Changing a nanobody against an Hsp20 family protein

The target is an Hsp20/alpha crystallin family protein from a Gammaproteobacteria bacterium.

Target sequence: MWAQALEMLGEADRLQRRFFTGTEARGRHVPVWEPPVDIFSDGDDIWLFFAVPGVSTEQTEVSVDESGAIVVRGERRLPLPARSGSIRRLEIPHGRFERRVPLPPGRFELFARQLDRGCLVIGLRRIA

Starting nanobody, numbered sequentially along the chain: QVQLVESGGGSVQAGGSLRLSCAASGSVNSILVLGWFRQAPGKEREGVAALGKDDGTTYYANSVKGRFTVSLDNAKNTVYLQMNSLKPEDTALYYCAAIVLIIDSGSGEGDYTYWGQGTQVTVSA

Folding the sequences together gives this model.
Amino acid sequence: MWAQALEMLGEADRLQRRFFTGTEARGRHVPVWEPPVDIFSDGDDIWLFFAVPGVSTEQTEVSVDESGAIVVRGERRLPLPARSGSIRRLEIPHGRFERRVPLPPGRFELFARQLDRGCLVIGLRRIA
Amino acid sequence: QVQLVESGGGSVQAGGSLRLSCAASGSVNSILVLGWFRQAPGKEREGVAALGKDDGTTYYANSVKGRFTVSLDNAKNTVYLQMNSLKPEDTALYYCAAIVLIIDSGSGEGDYTYWGQGTQVTVSA
Repeated sequence: MWAQALEMLGEADRLQRRFFTGTEARGRHVPVWEPPVDIFSDGDDIWLFFAVPGVSTEQTEVSVDESGAIVVRGERRLPLPARSGSIRRLEIPHGRFERRVPLPPGRFELFARQLDRGCLVIGLRRIA
Repeated sequence: QVQLVESGGGSVQAGGSLRLSCAASGSVNSILVLGWFRQAPGKEREGVAALGKDDGTTYYANSVKGRFTVSLDNAKNTVYLQMNSLKPEDTALYYCAAIVLIIDSGSGEGDYTYWGQGTQVTVSA
């Protein structure tokens, strides 16, 4: 049920863009998904673990918006078997992603940015 | 939080050479730029040379181009300043500096500079 609904929404959205906007090449209606995130505090440190299975560091972008929130962006592509085989179940979101995480009050240094077993790991350390 | 310890200063005659070292410790992965500043007596602190930690891009003040070289040993988190063909006008207190990314939850992305205590370089005529 869930996998079918997500697949149908992706197909319908592409068709609607073609009919209403003319071409998919314009890219105005490409959906984004939000990676789940776990957040841990450890003394002055805040750890963020974004679930982005199969994404490389080069495929991610980490930025800060004007309100001081952490913004993670990137693109998760379907694996090779999905392009040549039959899709039986498709539950892990794919395509462009963006996740915005507001921070607690304070000033922080970014001390870690790495991939760990399918997670993008961001480490922030509060400074005086 | 970053700590910087300079070494290698001293006295030398004009035309001589010195090599300064700056060892960085603490939150070294936060560092975007490592650089050298100097302050002569009665003058404002000025930039001398800098190096982008990730890409190795270098910058030099016009007064030191061709004479000074900045380099980085990533394994030791140590930046060096090789100073050749020294002139009396190079006499100053030389500071190591580290520019880090700061995230302020209320105002967004910024930077902050950590400073070393400085090492004296004296060039006699």

Every structure and binding effect described here is a computer prediction, not a measurement.

What does V28T do in the binder's CDR1 loop? Computed binding goes down. V28 has no lasting contact with the target, yet with threonine there the model cannot place the binder reliably. The contacts do not explain the loss, and the starting design remains the running best.

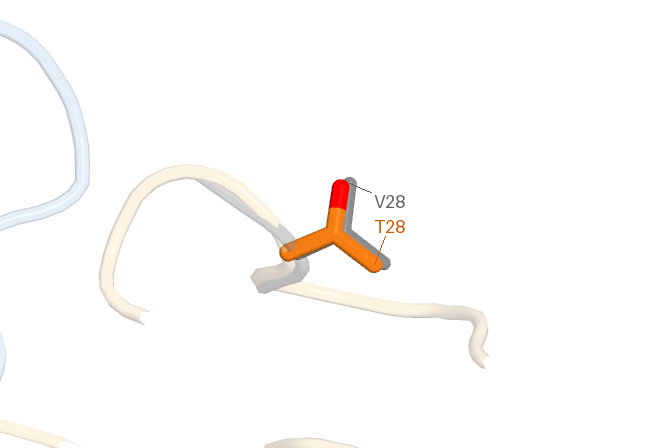
V28T, with the old side chain in gray and the new one in orange; target residues, blue in close-ups, are too far away to be drawn here. Only one of the repeated predictions is pictured each time, with dashes for its possible hydrogen bonds; the discussion ignores those that don't recur across predictions.

What about I102V, in CDR3? This variant is expected to be a weaker binder. I102 rests against the target's R107, E109 and I127, and the valine version has no dependable pose. Valine is one carbon shorter and may cover that surface less well.

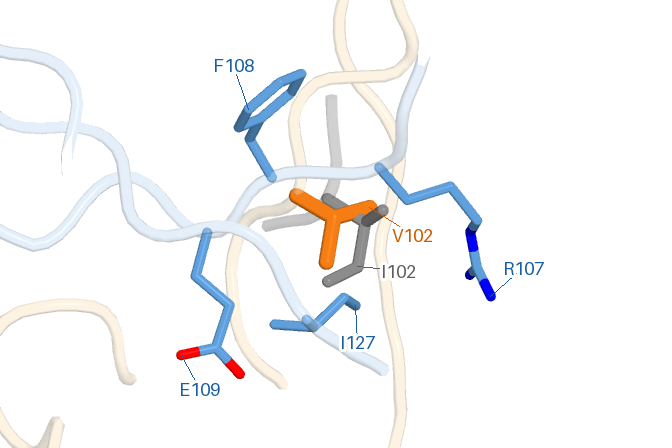
I102V beside target residues R107, F108, E109 and I127.

How does I102E+I103M fare? It scores far below the running best. Next to I102, the binder's I103 touches target V64 and forms a backbone hydrogen bond with target F108, but the variant finds no settled position. A glutamate near the target's E109 could be repelled, and methionine may fit less snugly, though this step cannot separate the two effects.

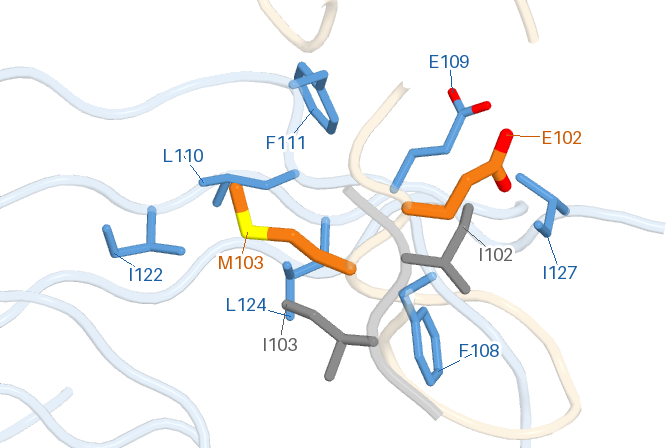
I102E+I103M with target residues including F108, E109, L110 and I127.

What happens with D54N+S107T? The predicted effect is positive, and this becomes the running best. In CDR2, D54 had no consistent partner, whereas N54 hydrogen-bonds to the backbone of the target's T57 and T60 and lies against its R113. Binder position 107 only grazes target E66 with either side chain. Unlike aspartate, asparagine can donate hydrogen bonds to backbone carbonyls, which may help, although neither change is tested alone.

The binder also shifts. Its N29 gains packing and a hydrogen bond at target F111, and its I103 reaches target I70. In exchange, its L101, I102 and S105 lose their packing against the target's L110, I127 and P105, respectively.

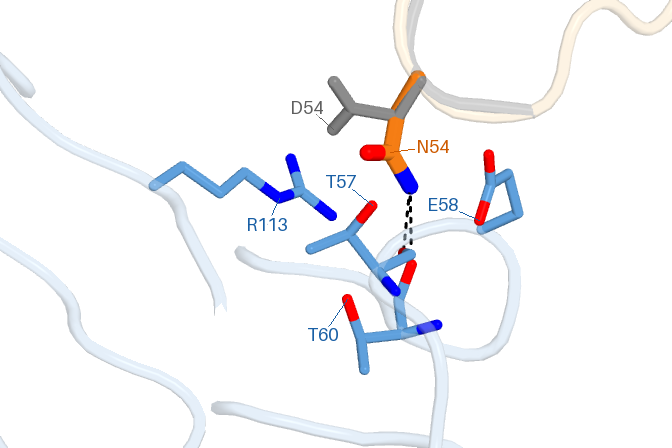
D54N with target residues T57, E58, T60 and R113.

Where does L32Q+D111N+T113K lead? Computed binding goes up, and all three changes are carried forward. The pose moves again. L32 only brushed the target's V62 and R113, while Q32 hydrogen-bonds to the V62 backbone. D111 sat near the similarly charged target E11, while neutral N111 lightly touches target E24. T113 lay against target W2, while K113 hydrogen-bonds to the backbone of target F19. New hydrogen bonds and less repulsion could both contribute, so no single change gets the credit.

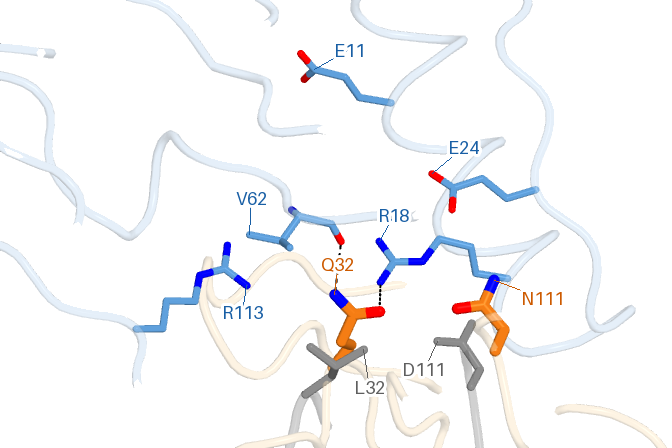
L32Q+D111N with target residues E11, R18, E24, V62 and R113.

What is the effect of T107Y? The design is much less likely to bind, by the model. T107 just skims target E66, and the tyrosine variant has no trustworthy placement. Since serine and threonine are both accommodated here, the aromatic ring may be too bulky for this part of the loop.

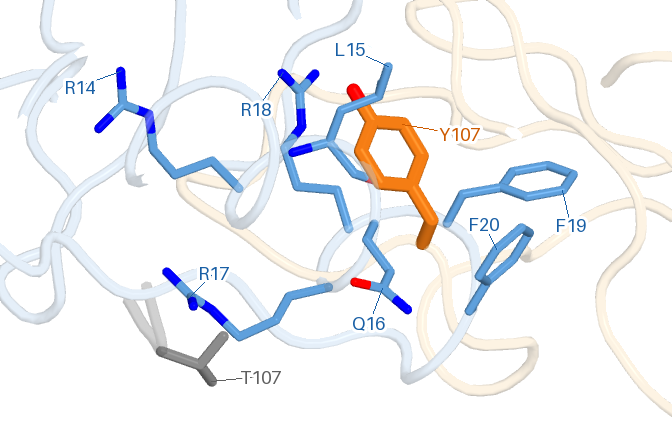
T107Y with the target stretch from R14 to F20.

How about S30T, back in CDR1? The predicted effect is strongly negative. The S30 hydroxyl hydrogen-bonds to the backbone of target L110. Threonine also has a hydroxyl, yet no clear pose emerges, suggesting that its extra methyl group crowds the site or turns the hydroxyl away.

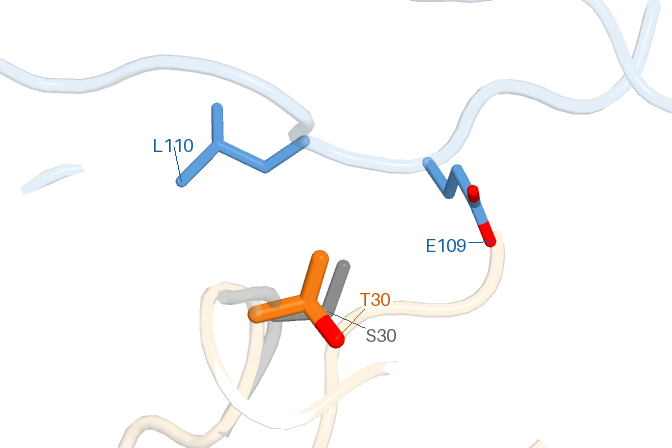
S30T beside target residues E109 and L110.

What does Q32K+N54S+N111D bring? Computed binding falls sharply. In the running best, Q32 bonds to the target's V62 backbone, N54 leans on target R113, and N111 grazes target E24. The variant cannot be placed with confidence. Lysine may be unwelcome near R113, serine may be too short, and aspartate restores a negative charge, but their shares of the loss are unknown.

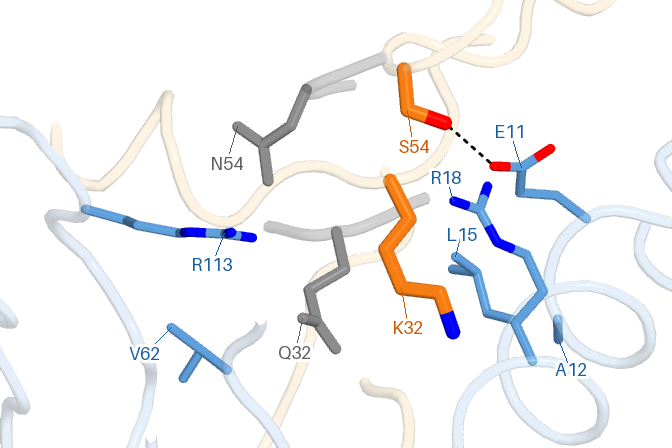
Q32K+N54S with target residues including E11, R18, V62 and R113.

And I103V+S105T, in CDR3? The pair scores below the running best. V103 keeps the backbone bond to target F108 and the contact with target V64, but touches the target's L103 instead of its I70. S105 hydrogen-bonded to the backbone of target P104 and G106, whereas T105 holds only G106. The binder's D104 gains a salt bridge with target R107, which apparently does not offset the altered fit on either side of it.

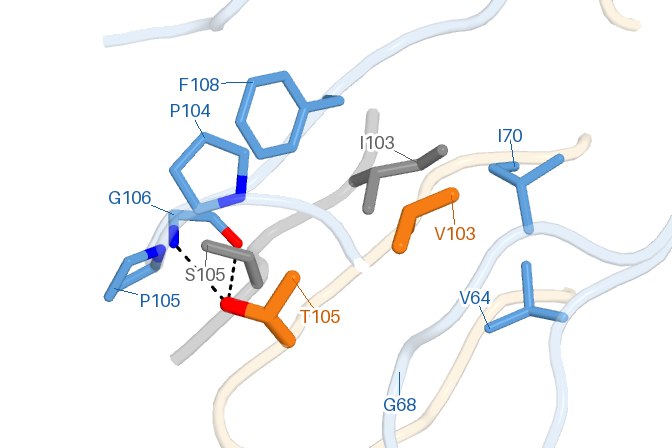
I103V+S105T with target residues including V64, I70, P104, G106 and F108.

What comes of Y59L, in CDR2? Computed binding is about the same, so the running best keeps its tyrosine. Y59 lies against the target's L15, Q16 and F20, while L59 meets target E11 in a shifted pose. The aromatic contacts therefore seem replaceable.

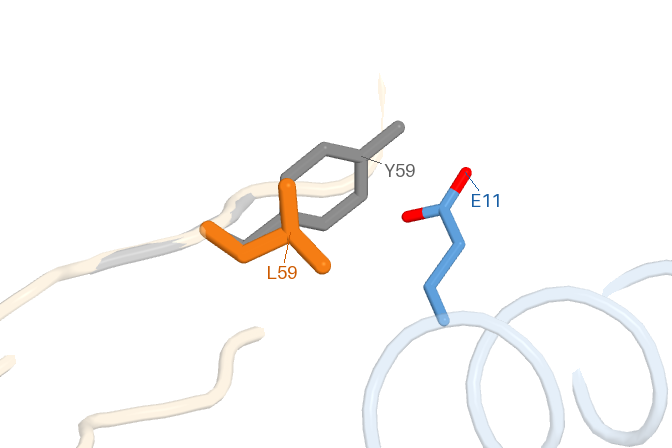
Y59L beside target residue E11.

How does A98T compare? It scores roughly level with the running best and is not kept. A98, at the base of CDR3, makes only a glancing contact with target F19, and T98 has no persistent partner. This position probably contributes little to the interface.

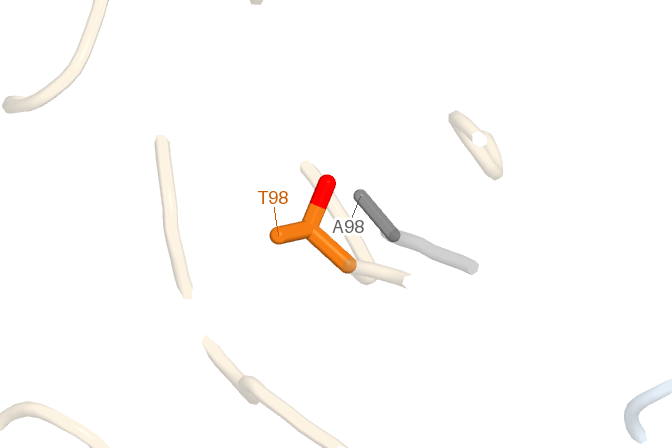
A98T, with no target residue near enough to be drawn.

What does N29T do in CDR1? The variant is expected to be a stronger binder and becomes the running best. N29 rested on target F111, while T29 spreads its contact across the target's L110, F111 and A112. Threonine's compact, partly nonpolar side chain plausibly fits this strand better than an amide does. The salt bridge from binder D104 to target R107 also appears, this time with I103 and S105 intact.

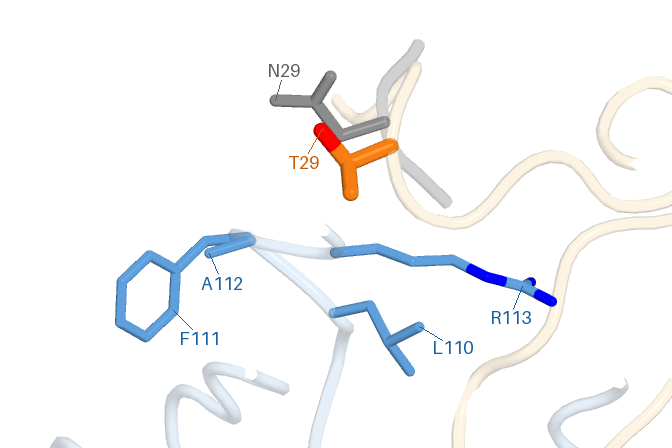
N29T with target residues L110, F111, A112 and R113.

What follows from S105N? Computed binding goes down a long way. N105 keeps serine's hydrogen bonds to the backbone of target P104 and G106, adds one to that of target L103, and presses against the target's G68 and P105. These contacts do not account for the drop. The larger side chain may strain the fit, a reminder that more contact need not mean better predicted binding.

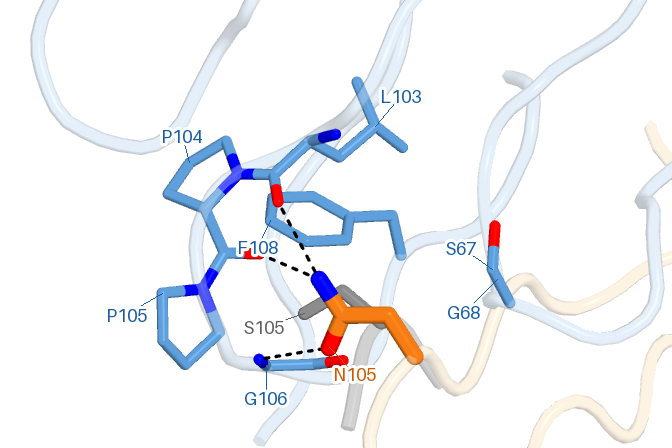
S105N with target residues including G68, L103, P104, P105 and G106.

How does I103V+T107Y+K113R turn out? By the model, it is far less likely to bind. I103 now nestles among the target's V64, I70 and L103 while bonding to its F108 backbone, T107 skims target E66, and K113 no longer has a stable partner. The variant has no reliable pose. T107Y was very costly alone and may be enough to explain this, though the other changes could add to it.

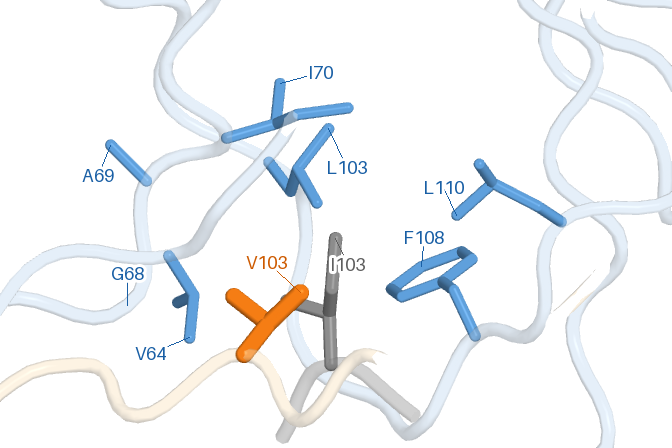
I103V with target residues including V64, I70, L103 and F108.

What about S30Q+A97N? This design scores far below the running best. S30 bonds to the target's L110 backbone, A97 makes no regular target contact, and the model cannot settle on a position for the variant. Together with S30T, this suggests little room at binder position 30, although a polar residue at 97 might also disturb the base of CDR3.

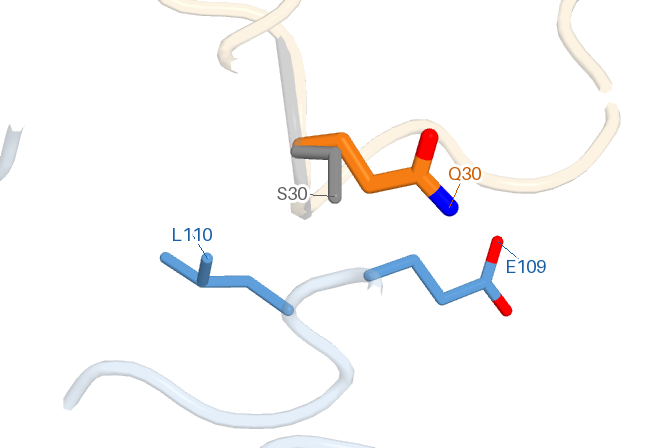
S30Q beside target residues E109 and L110.

What happens with A97M+S105Y+Y112Q? It is expected to be a much weaker binder. A97 has no steady partner, but S105 bonds to the backbone of target P104 and G106, and Y112 hydrogen-bonds to target R107. No convincing pose remains after the changes. Tyrosine may be too large at 105, in keeping with the threonine and asparagine variants, but this step does not isolate it.

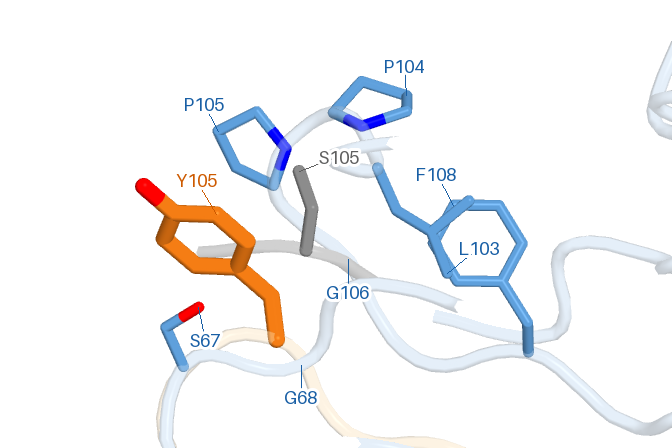
S105Y with target residues including G68, L103, P104, P105 and G106.

The best design overall carries N29T+L32Q+D54N+S107T+D111N+T113K. It scores far above the start, and its interface is predicted with moderate confidence.

Final sequence: QVQLVESGGGSVQAGGSLRLSCAASGSVTSIQVLGWFRQAPGKEREGVAALGKNDGTTYYANSVKGRFTVSLDNAKNTVYLQMNSLKPEDTALYYCAAIVLIIDSGTGEGNYKYWGQGTQVTVSA

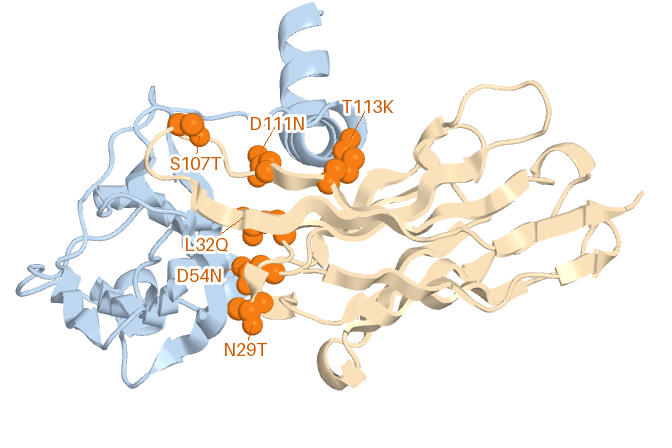
The whole final complex, with the target in pale blue, the binder in pale orange and the side chains that differ from the start as orange spheres.

For this target, the predictions favor a binder that hydrogen-bonds to exposed backbone and packs closely beside it. In CDR3, that means isoleucine at 103, pairing with the target's F108 backbone and covering its hydrophobic V64, I70 and L103, and a small serine at 105 against target P104 and G106. The binder's L101 adds packing on target V62, S63 and L110, while its D104 and Y112 engage target R107.

In CDR1, the favored residues are threonine at 29 along target L110 to A112 and serine at 30 on the L110 backbone, with binder S27 bonding to target E109. Neutral amides at binder positions 32 and 54 reach the target's backbone at V62, T57 and T60, as well as its R113, although both arrived alongside other changes.

The predictions argue against enlarging the binder's S30 or S105, putting a bulky ring at its position 107, or undoing the amides at 32, 54 and 111 together. They also favor leaving its V28, I102 and I103 as they are, while the changes tried at 59 and 98 make little difference.